Designing a nanobody against a Chloroflexota (2Fe-2S) ferredoxin domain-containing protein

Target sequence: MTDETNEDLSEARAEAERRGVGDYGRHVFICTGPDCTTPEEGTAAWTRLKRAVGELNARDDEPPIYRTKVGCLRICESGPVAVVYPEGRWYAGLDPEALDRVIAEDLGEGRPVPEHLIGENPLSLED

Starting nanobody (VHH) sequence: DVQLVESGGGLVQPGGSLRLSCAASESIADIYALAWYRQGPGEQRELVAVILDSGYATYADSVKGRFTISRDNAKNMVYLLMSNLRPEDTAVYYCNRMNQGPWGQGTQVTVSS

In silico complex, binder last:
């Protein structure tokens, strides 16, 4: 008997739809785990990123940005570390000033921030 | 709802300077980002400059080095200092919370010899 299997997933599907899964244009992941950064730095970075993405997503005429806090991005050096997709731009050393630069220049305007860029791996289904 | 009112526009010769002001109806201290936009004749509105609550500012390439955005949270003001003005800077200038409507009436800047 599996009546509850589809109903269990129906709540998750509804939440995914409410969050805009399927409708966003960019996705930023930020590592706040203990091997990446200190708890204080990680919490500050996540809190700042949440506020910034909320403001950016309130803009008219722009696809939303989805944000995810992760425990590890496997770059355990000079955290916080973040990656922005689909551009595949990887950033490190995201102290408050550096994070604001990435937010304003990349998340806001689509420009890379070379001073903190540690790698690029764009994702494209067309190529 | 924060209302933003632009002022300080005018007619200026090429190479001249102007300072635009943006007065807010409420405190801007908690507003993450404030921006200046402009719309020239027959053009779409374009972003000119952004300033974050941290003081970090970024600029469109066409104005970088000539324009400076600033904010004074104590006075609830945002400013745009424009120098070395060019005819292509002619536009209606708007202050806004990062394209989050509603838009004010703007202030006209005309750069003409």

The site on the target is mostly helical and rich in charged side chains, with one stretch running from Arg48 to Glu62 and another from Glu97 to Arg111. Numbering is sequential along each chain and follows no antibody scheme. All structures and binding effects described here are computed predictions rather than measurements.

Each mutant carries one or more replacements in the nanobody's binding loops (CDR1, CDR2 and CDR3). It is built from, and compared with, the reference, meaning the best design so far.

1. Q: What does Y32L do in CDR1? A: It gives a predicted gain and becomes the reference. Binder Tyr32 lies against target Arg48, Arg51, Ala52, Glu55 and Ile103, whereas leucine keeps only Ala52 and Glu55. Binder Leu52 also picks up target Ala104. The contacts do not clearly explain the gain, though removing a hydroxyl may make position 32 easier to bury.

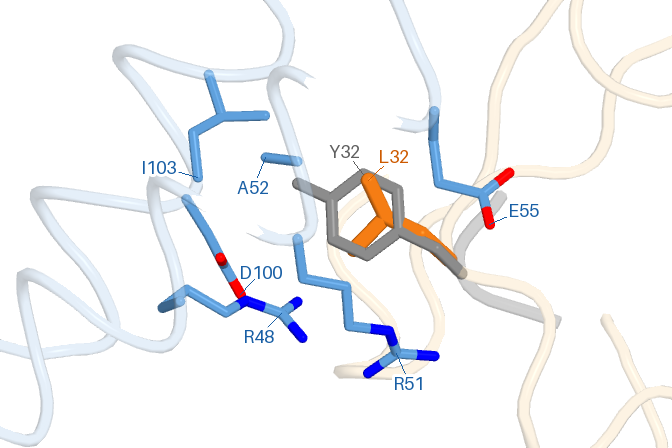
Y32L near target Arg48, Arg51, Ala52, Glu55 and Ile103, with the old side chain gray, the new one orange and target residues blue. The close-ups each come from a single predicted structure, whose polar contacts are dashed; the text follows the consensus of the predictions, so the two can differ.

2. Q: How does D53S in CDR2 fare? A: The result is a large predicted loss. Binder Asp53 forms salt bridges with target Arg48 and Arg51, and with serine the nanobody cannot be placed reliably. A short, neutral side chain probably cannot stand in for a carboxylate beside these arginines.

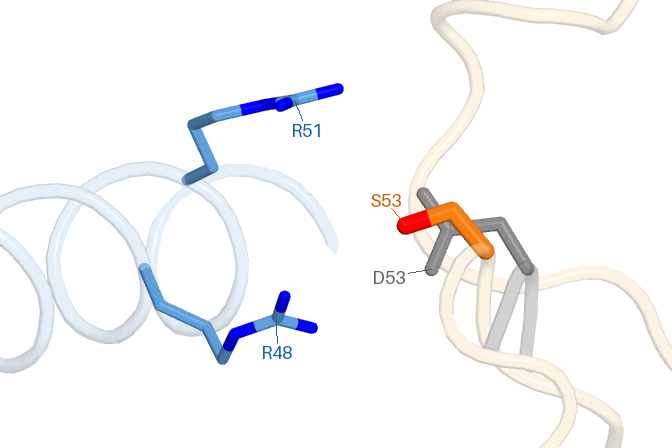
D53S beside target Arg48 and Arg51.

3. Q: What follows from A29H+L52F+S54Q, spanning CDR1 and CDR2? A: A predicted loss follows. Binder Ala29 grazes target Arg51, while histidine finds no stable partner. Binder Phe52 adds target Ile103 to the leucine's contacts, but Gln54 trades the serine's hydrogen bond to target Asp100 for packing against Arg48. Binder Tyr56 also loses its bond to target Glu105. The missing bonds may matter, but no replacement is isolated.

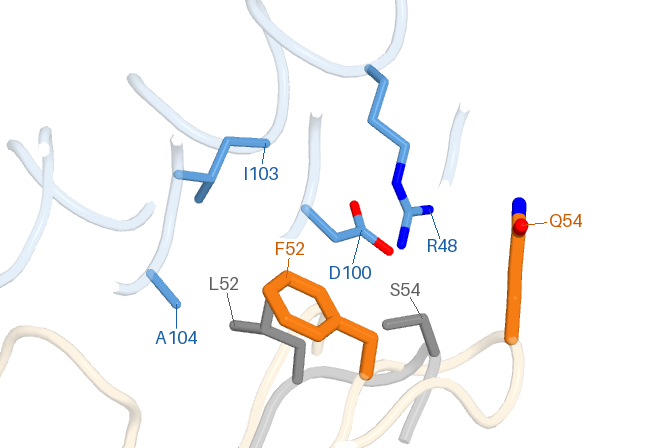
L52F+S54Q with target Arg48, Asp100, Ile103 and Ala104.

4. Q: How does Y56F+T58S+M98F, in CDR2 and CDR3, compare? A: This mutant is a predicted gain, and all its replacements are carried forward. Binder Phe56 gives up the hydrogen bond to target Glu105 but keeps Asp100, Arg101 and Ala104 and adds Glu97. Binder Ser58 preserves the threonine's bonds to target Glu105 and Arg111. Binder residue 98 moves from target Arg59 to Leu56 and Gly108. Better nonpolar packing is plausible, though the credit cannot be divided.

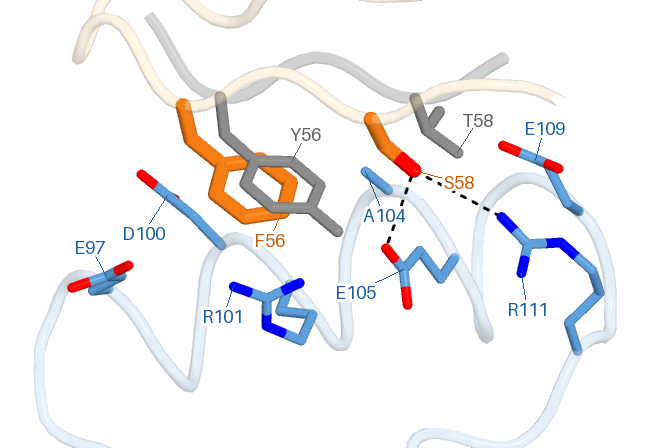
Y56F+T58S with target Glu97, Asp100, Arg101, Ala104, Glu105 and Arg111.

5. Q: What happens when D30E lengthens an acidic side chain in CDR1? A: Predicted binding is essentially unchanged, and the reference keeps Asp30. Either residue makes a backbone hydrogen bond to target Arg51, which probably explains why side-chain length matters little.

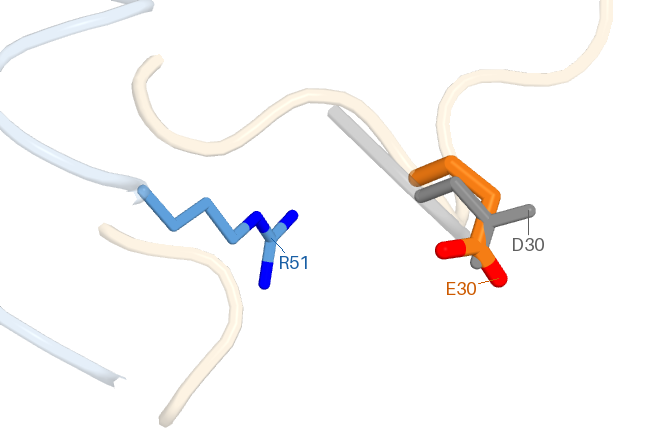
D30E beside target Arg51.

6. Q: What is the effect of N99Y in CDR3? A: It brings a predicted loss. Binder Asn99 bonds to the backbone of target Asp60 through both its own backbone and its side chain. Tyrosine instead rests against target Arg59 and bonds to Glu109. The small amide appears better suited to holding this loop against the target's main chain.

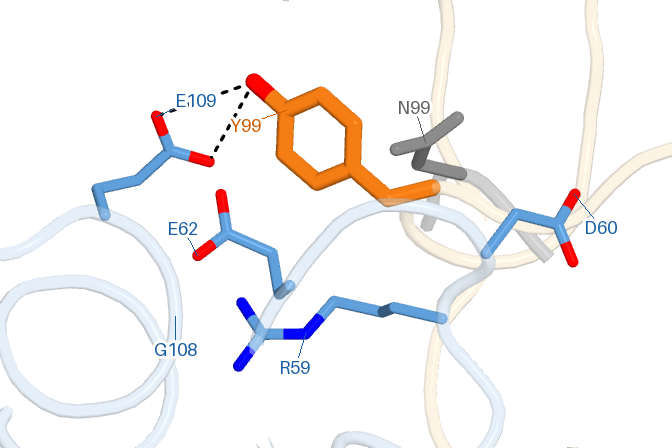
N99Y with target Arg59, Asp60 and Glu109.

7. Q: What comes of S58V in CDR2? A: The predicted loss is large. Valine packs against target Ala104 and Glu105 but cannot make the serine's hydrogen bonds to Glu105 and Arg111. Threonine has nearly valine's shape and does make them, so the missing hydroxyl is a likelier cause than branching.

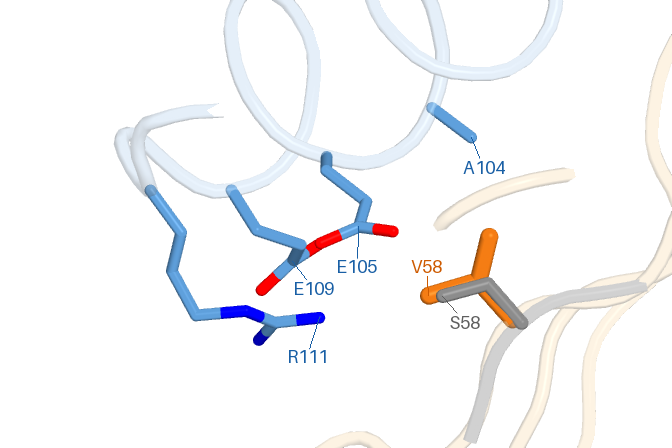
S58V with target Ala104, Glu105 and Arg111.

8. Q: How does L32F+F98R, in CDR1 and CDR3, perform? A: It yields a predicted gain and is the new reference. Binder Phe32 recovers the contacts with target Arg48, Arg51 and Ile103 that leucine lacks, without tyrosine's hydroxyl. Binder Arg98 still touches target Leu56, gives up Gly108, bonds to the Ala104 backbone and forms a salt bridge with Glu109, although it sits near the like charge of Arg59. Either replacement, or both, could be responsible.

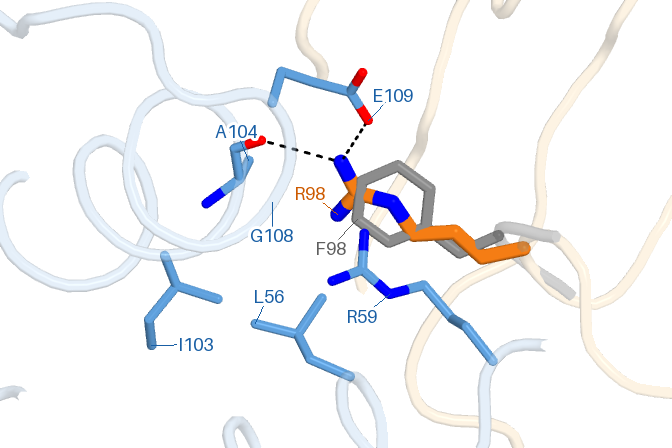
F98R with target Leu56, Arg59, Ala104 and Glu109.

9. Q: What does D53Y+R98Y+N99S do across CDR2 and CDR3? A: It causes a large predicted loss. Binder Tyr53 merely leans on target Arg51, without the aspartate's salt bridges. Binder Tyr98 retains only target Leu56, and binder Ser99 loses the bonds to target Asp60. Polar contacts vanish at every changed position, and each may contribute.

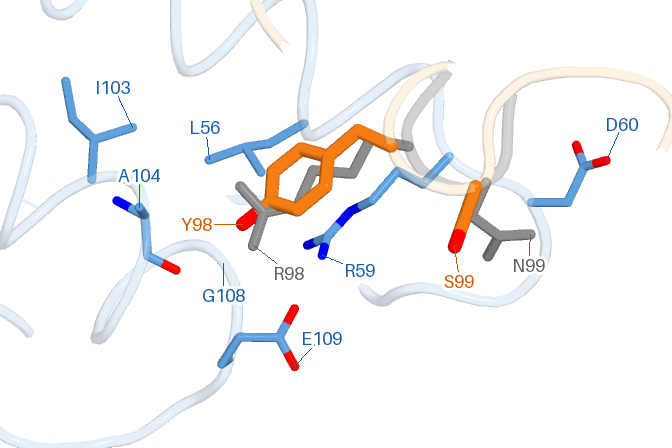
R98Y+N99S with target Leu56, Arg59, Asp60, Ala104 and Glu109.

10. Q: What is the outcome of Q100F in CDR3? A: A loss is predicted. Binder Gln100 bonds to the side chain and backbone of target Glu55 and lies against Ala58 and Arg59. Phenylalanine keeps only Ala58, and binder Asn99 loses a bond to the target Asp60 backbone. The amide probably helps anchor the loop in a way that a ring cannot.

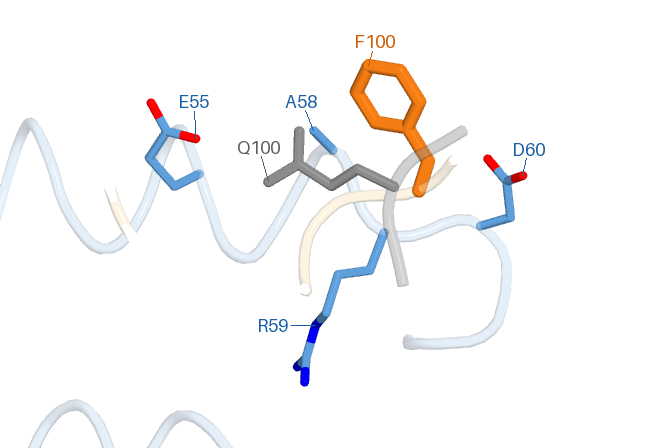
Q100F with target Glu55, Ala58, Arg59 and Asp60.

11. Q: How does the design respond to S54P in CDR2? A: It suffers a large predicted loss. Binder Ser54 hydrogen-bonds to target Asp100, whereas the proline mutant has no dependable modelled binding position. Proline removes the hydroxyl and the backbone NH and restricts the loop's shape, any of which could be the cause.

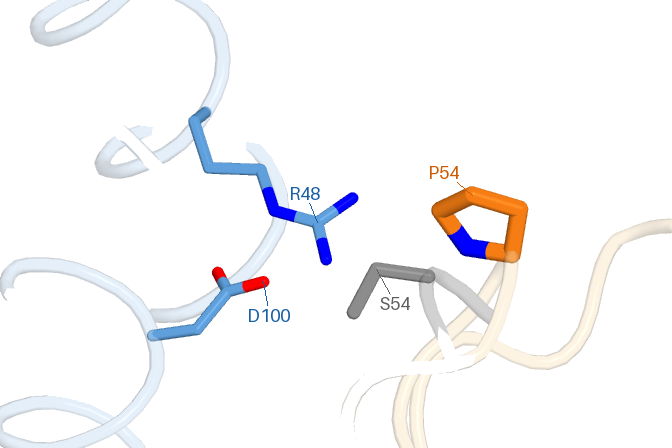
S54P with target Arg48 and Asp100.

12. Q: What results from F56Y+R97S, in CDR2 and CDR3? A: The pair gives a predicted loss. Binder Tyr56 gains a hydrogen bond to target Glu105 and leaves Glu97. Binder Ser97 has no lasting contact in place of the arginine's salt bridge to target Glu55, and binder Arg98 loses target Leu56 and Ala104. A disturbed CDR3 is plausible, but this mutant alone cannot separate the replacements.

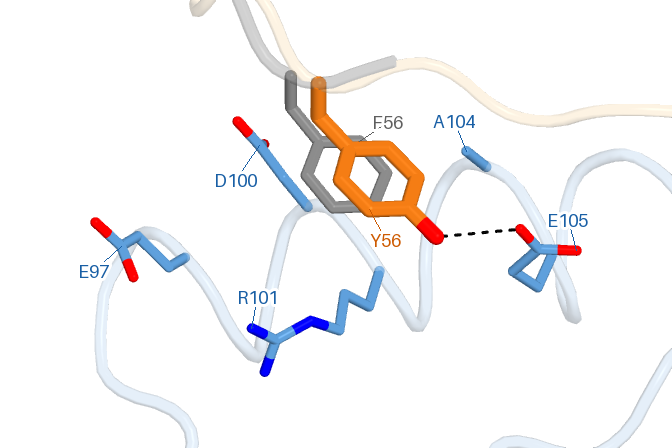
F56Y with target Glu97, Asp100, Arg101, Ala104 and Glu105.

13. Q: What does R97K do in CDR3? A: The prediction is about level, so the reference keeps Arg97. Lysine does not maintain the salt bridge to target Glu55, which suggests that the bridge itself is dispensable. A long, positive side chain may be enough here.

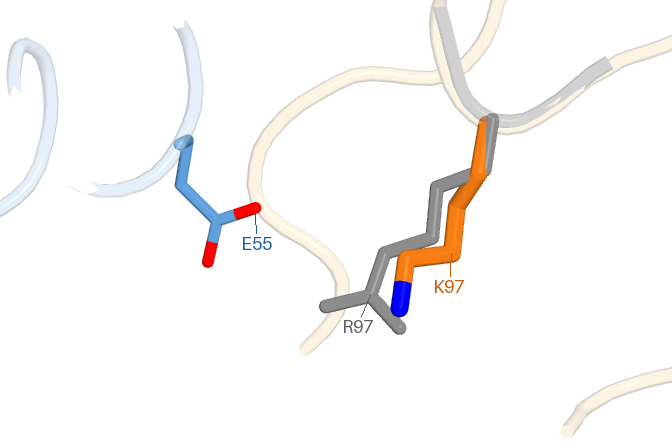
R97K beside target Glu55.

14. Q: How does S54W in CDR2 compare? A: It produces a large predicted loss. Tryptophan still bonds to target Asp100 and adds packing against Arg48, Arg51 and Ala52, but the nanobody shifts. Binder Asp30 loses its bond to target Arg51, and binder Phe32 parts from target Arg48 and Arg51. The bulky ring seems to make its contacts at the expense of CDR1.

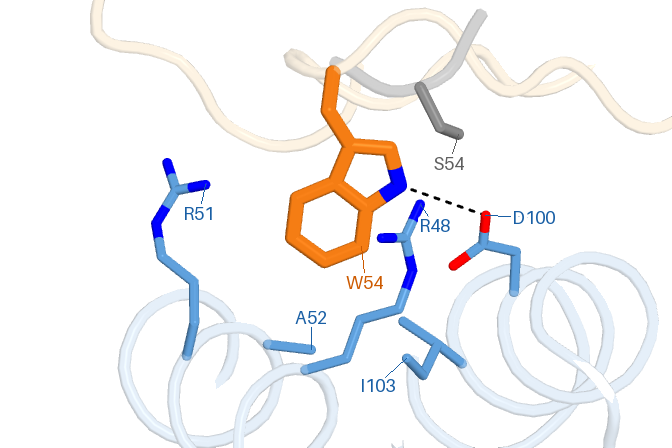
S54W with target Arg48, Arg51, Ala52 and Asp100.

15. Q: What happens with G101D in CDR3? A: The outcome is a predicted loss. Binder Gly101 only brushes target Asp60. Aspartate gains a backbone hydrogen bond there but brings like charges together, and binder Gln100 loses its hold on target Glu55 and Arg59. Repulsion or reduced backbone freedom may be displacing the loop.

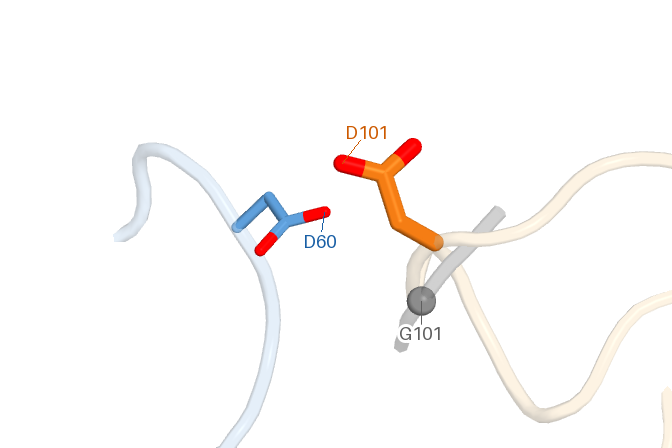
G101D beside target Asp60.

16. Q: What is the effect of L52Y+F56I+S58D, all in CDR2? A: A large loss is predicted. In the reference, Leu52 and Phe56 cover the target helix around Asp100, and binder Ser58 bonds to target Glu105. The mutant gives no trustworthy arrangement from which to read contacts. A carboxylate facing target Glu105 is one possible cause, and altered packing is another.

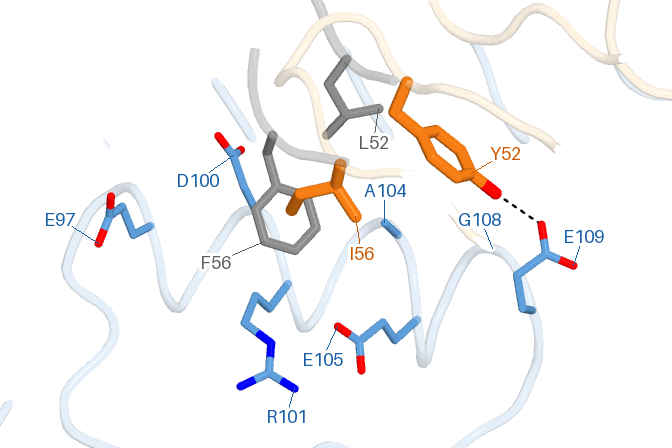
L52Y+F56I with target Glu97, Asp100, Arg101, Ala104 and Glu105.

17. Q: How does F56Y in CDR2 fare alone? A: There is no clear predicted change, and the reference keeps Phe56. Tyrosine exchanges contact with target Glu97 for a hydrogen bond to Glu105, while either ring covers Asp100, Arg101 and Ala104. This points to R97S as the likely source of the loss in mutant 12.

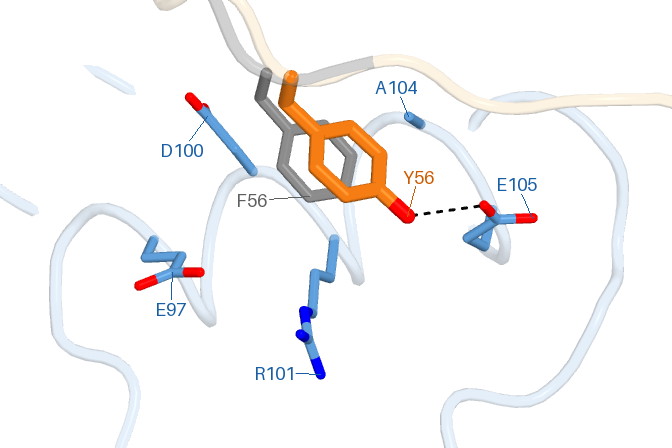
F56Y beside target Glu97, Asp100, Arg101, Ala104 and Glu105.

18. Q: What follows from V50P+S58G+Y59R in CDR2? A: Together they give a large predicted loss. Binder Pro50 loses the valine's faint contact with target Ala104, and binder Gly58 loses the bond to target Glu105. Binder Arg59, like the tyrosine before it, hardly reaches target Arg111. Binder Phe56, Arg97 and Arg98 also shed contacts. The missing hydroxyl echoes S58V, though proline may distort the backbone as well.

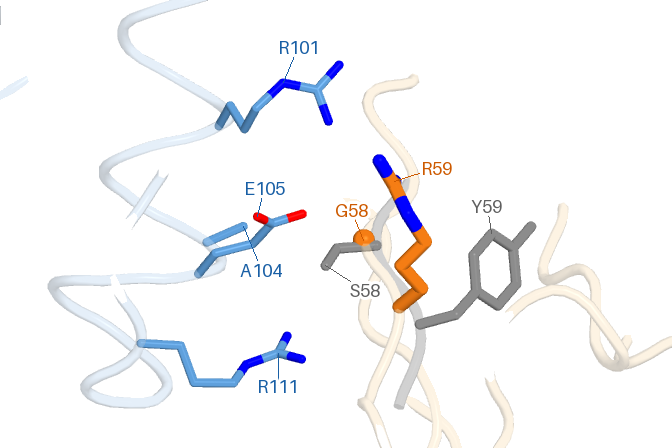
S58G+Y59R with target Ala104, Glu105 and Arg111.

19. Q: What does R98Q+N99F+G101Y do in CDR3? A: This mutant shows a large predicted loss. Binder Gln98 has only a hydrogen bond to target Glu109 in place of the arginine's salt bridge and other contacts. Binder Phe99 lies against target Leu56 and Arg59 without bonding to Asp60, and binder Tyr101 loses the glycine's light touch on that aspartate. The loop's polar network probably suffers as a whole, and no single replacement can be blamed.

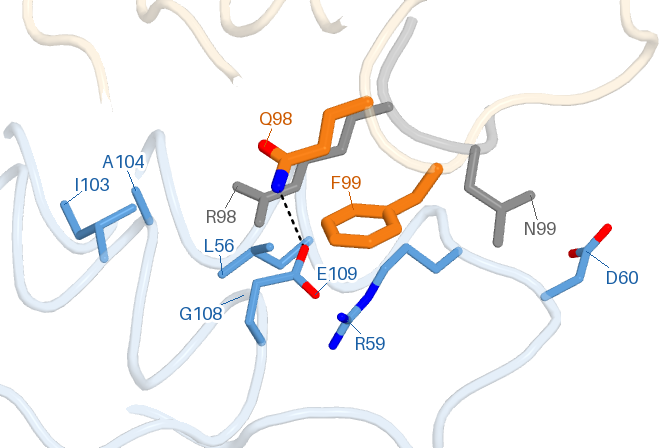
R98Q+N99F with target Leu56, Arg59, Asp60 and Glu109.

The best design overall is mutant 8, which differs from the start by Y32F+Y56F+T58S+M98R. It is a large predicted gain over the starting nanobody, and its interface is modelled with confidence.

Final sequence: DVQLVESGGGLVQPGGSLRLSCAASESIADIFALAWYRQGPGEQRELVAVILDSGFASYADSVKGRFTISRDNAKNMVYLLMSNLRPEDTAVYYCNRRNQGPWGQGTQVTVSS

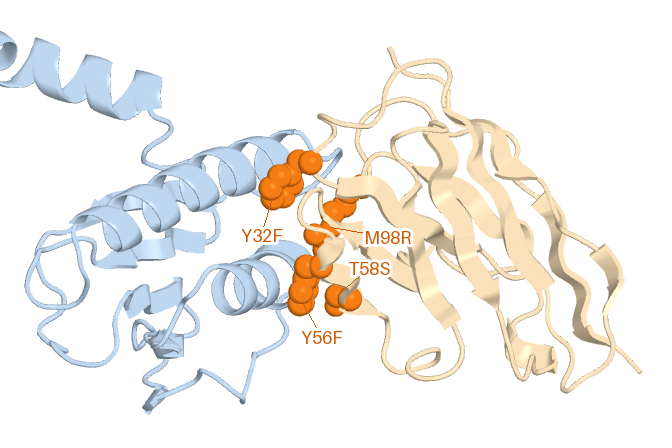
The whole final complex, with the target pale blue, the binder pale orange and the side chains that differ from the start as orange spheres.

Against this target, the predictions favor small polar side chains flanked by aromatic packing. In CDR2, that means an acid at binder position 53 facing target Arg48 and Arg51, a serine at binder 54 for target Asp100, and a hydroxyl at binder 58 for target Glu105. Phenylalanine or tyrosine at binder 56 covers the target helix around Arg101 and Ala104. A hydrophobic residue suits binder 32 in CDR1, although phenylalanine's gain is seen only together with F98R.

In CDR3, the predictions favor the amides of binder Asn99 and Gln100, which bond to target Asp60 and Glu55 respectively, and glycine over aspartate at binder 101. Arginine or lysine serves at binder 97, and the best combination has binder Arg98 reaching target Glu109.

They disfavor neutralizing binder Asp53, placing proline or bulk at 54, removing the hydroxyl at 58, exchanging the CDR3 amides for aromatic rings, and adding an acid beside target Asp60. At these polar positions, extra packing does not make up for the contacts it displaces.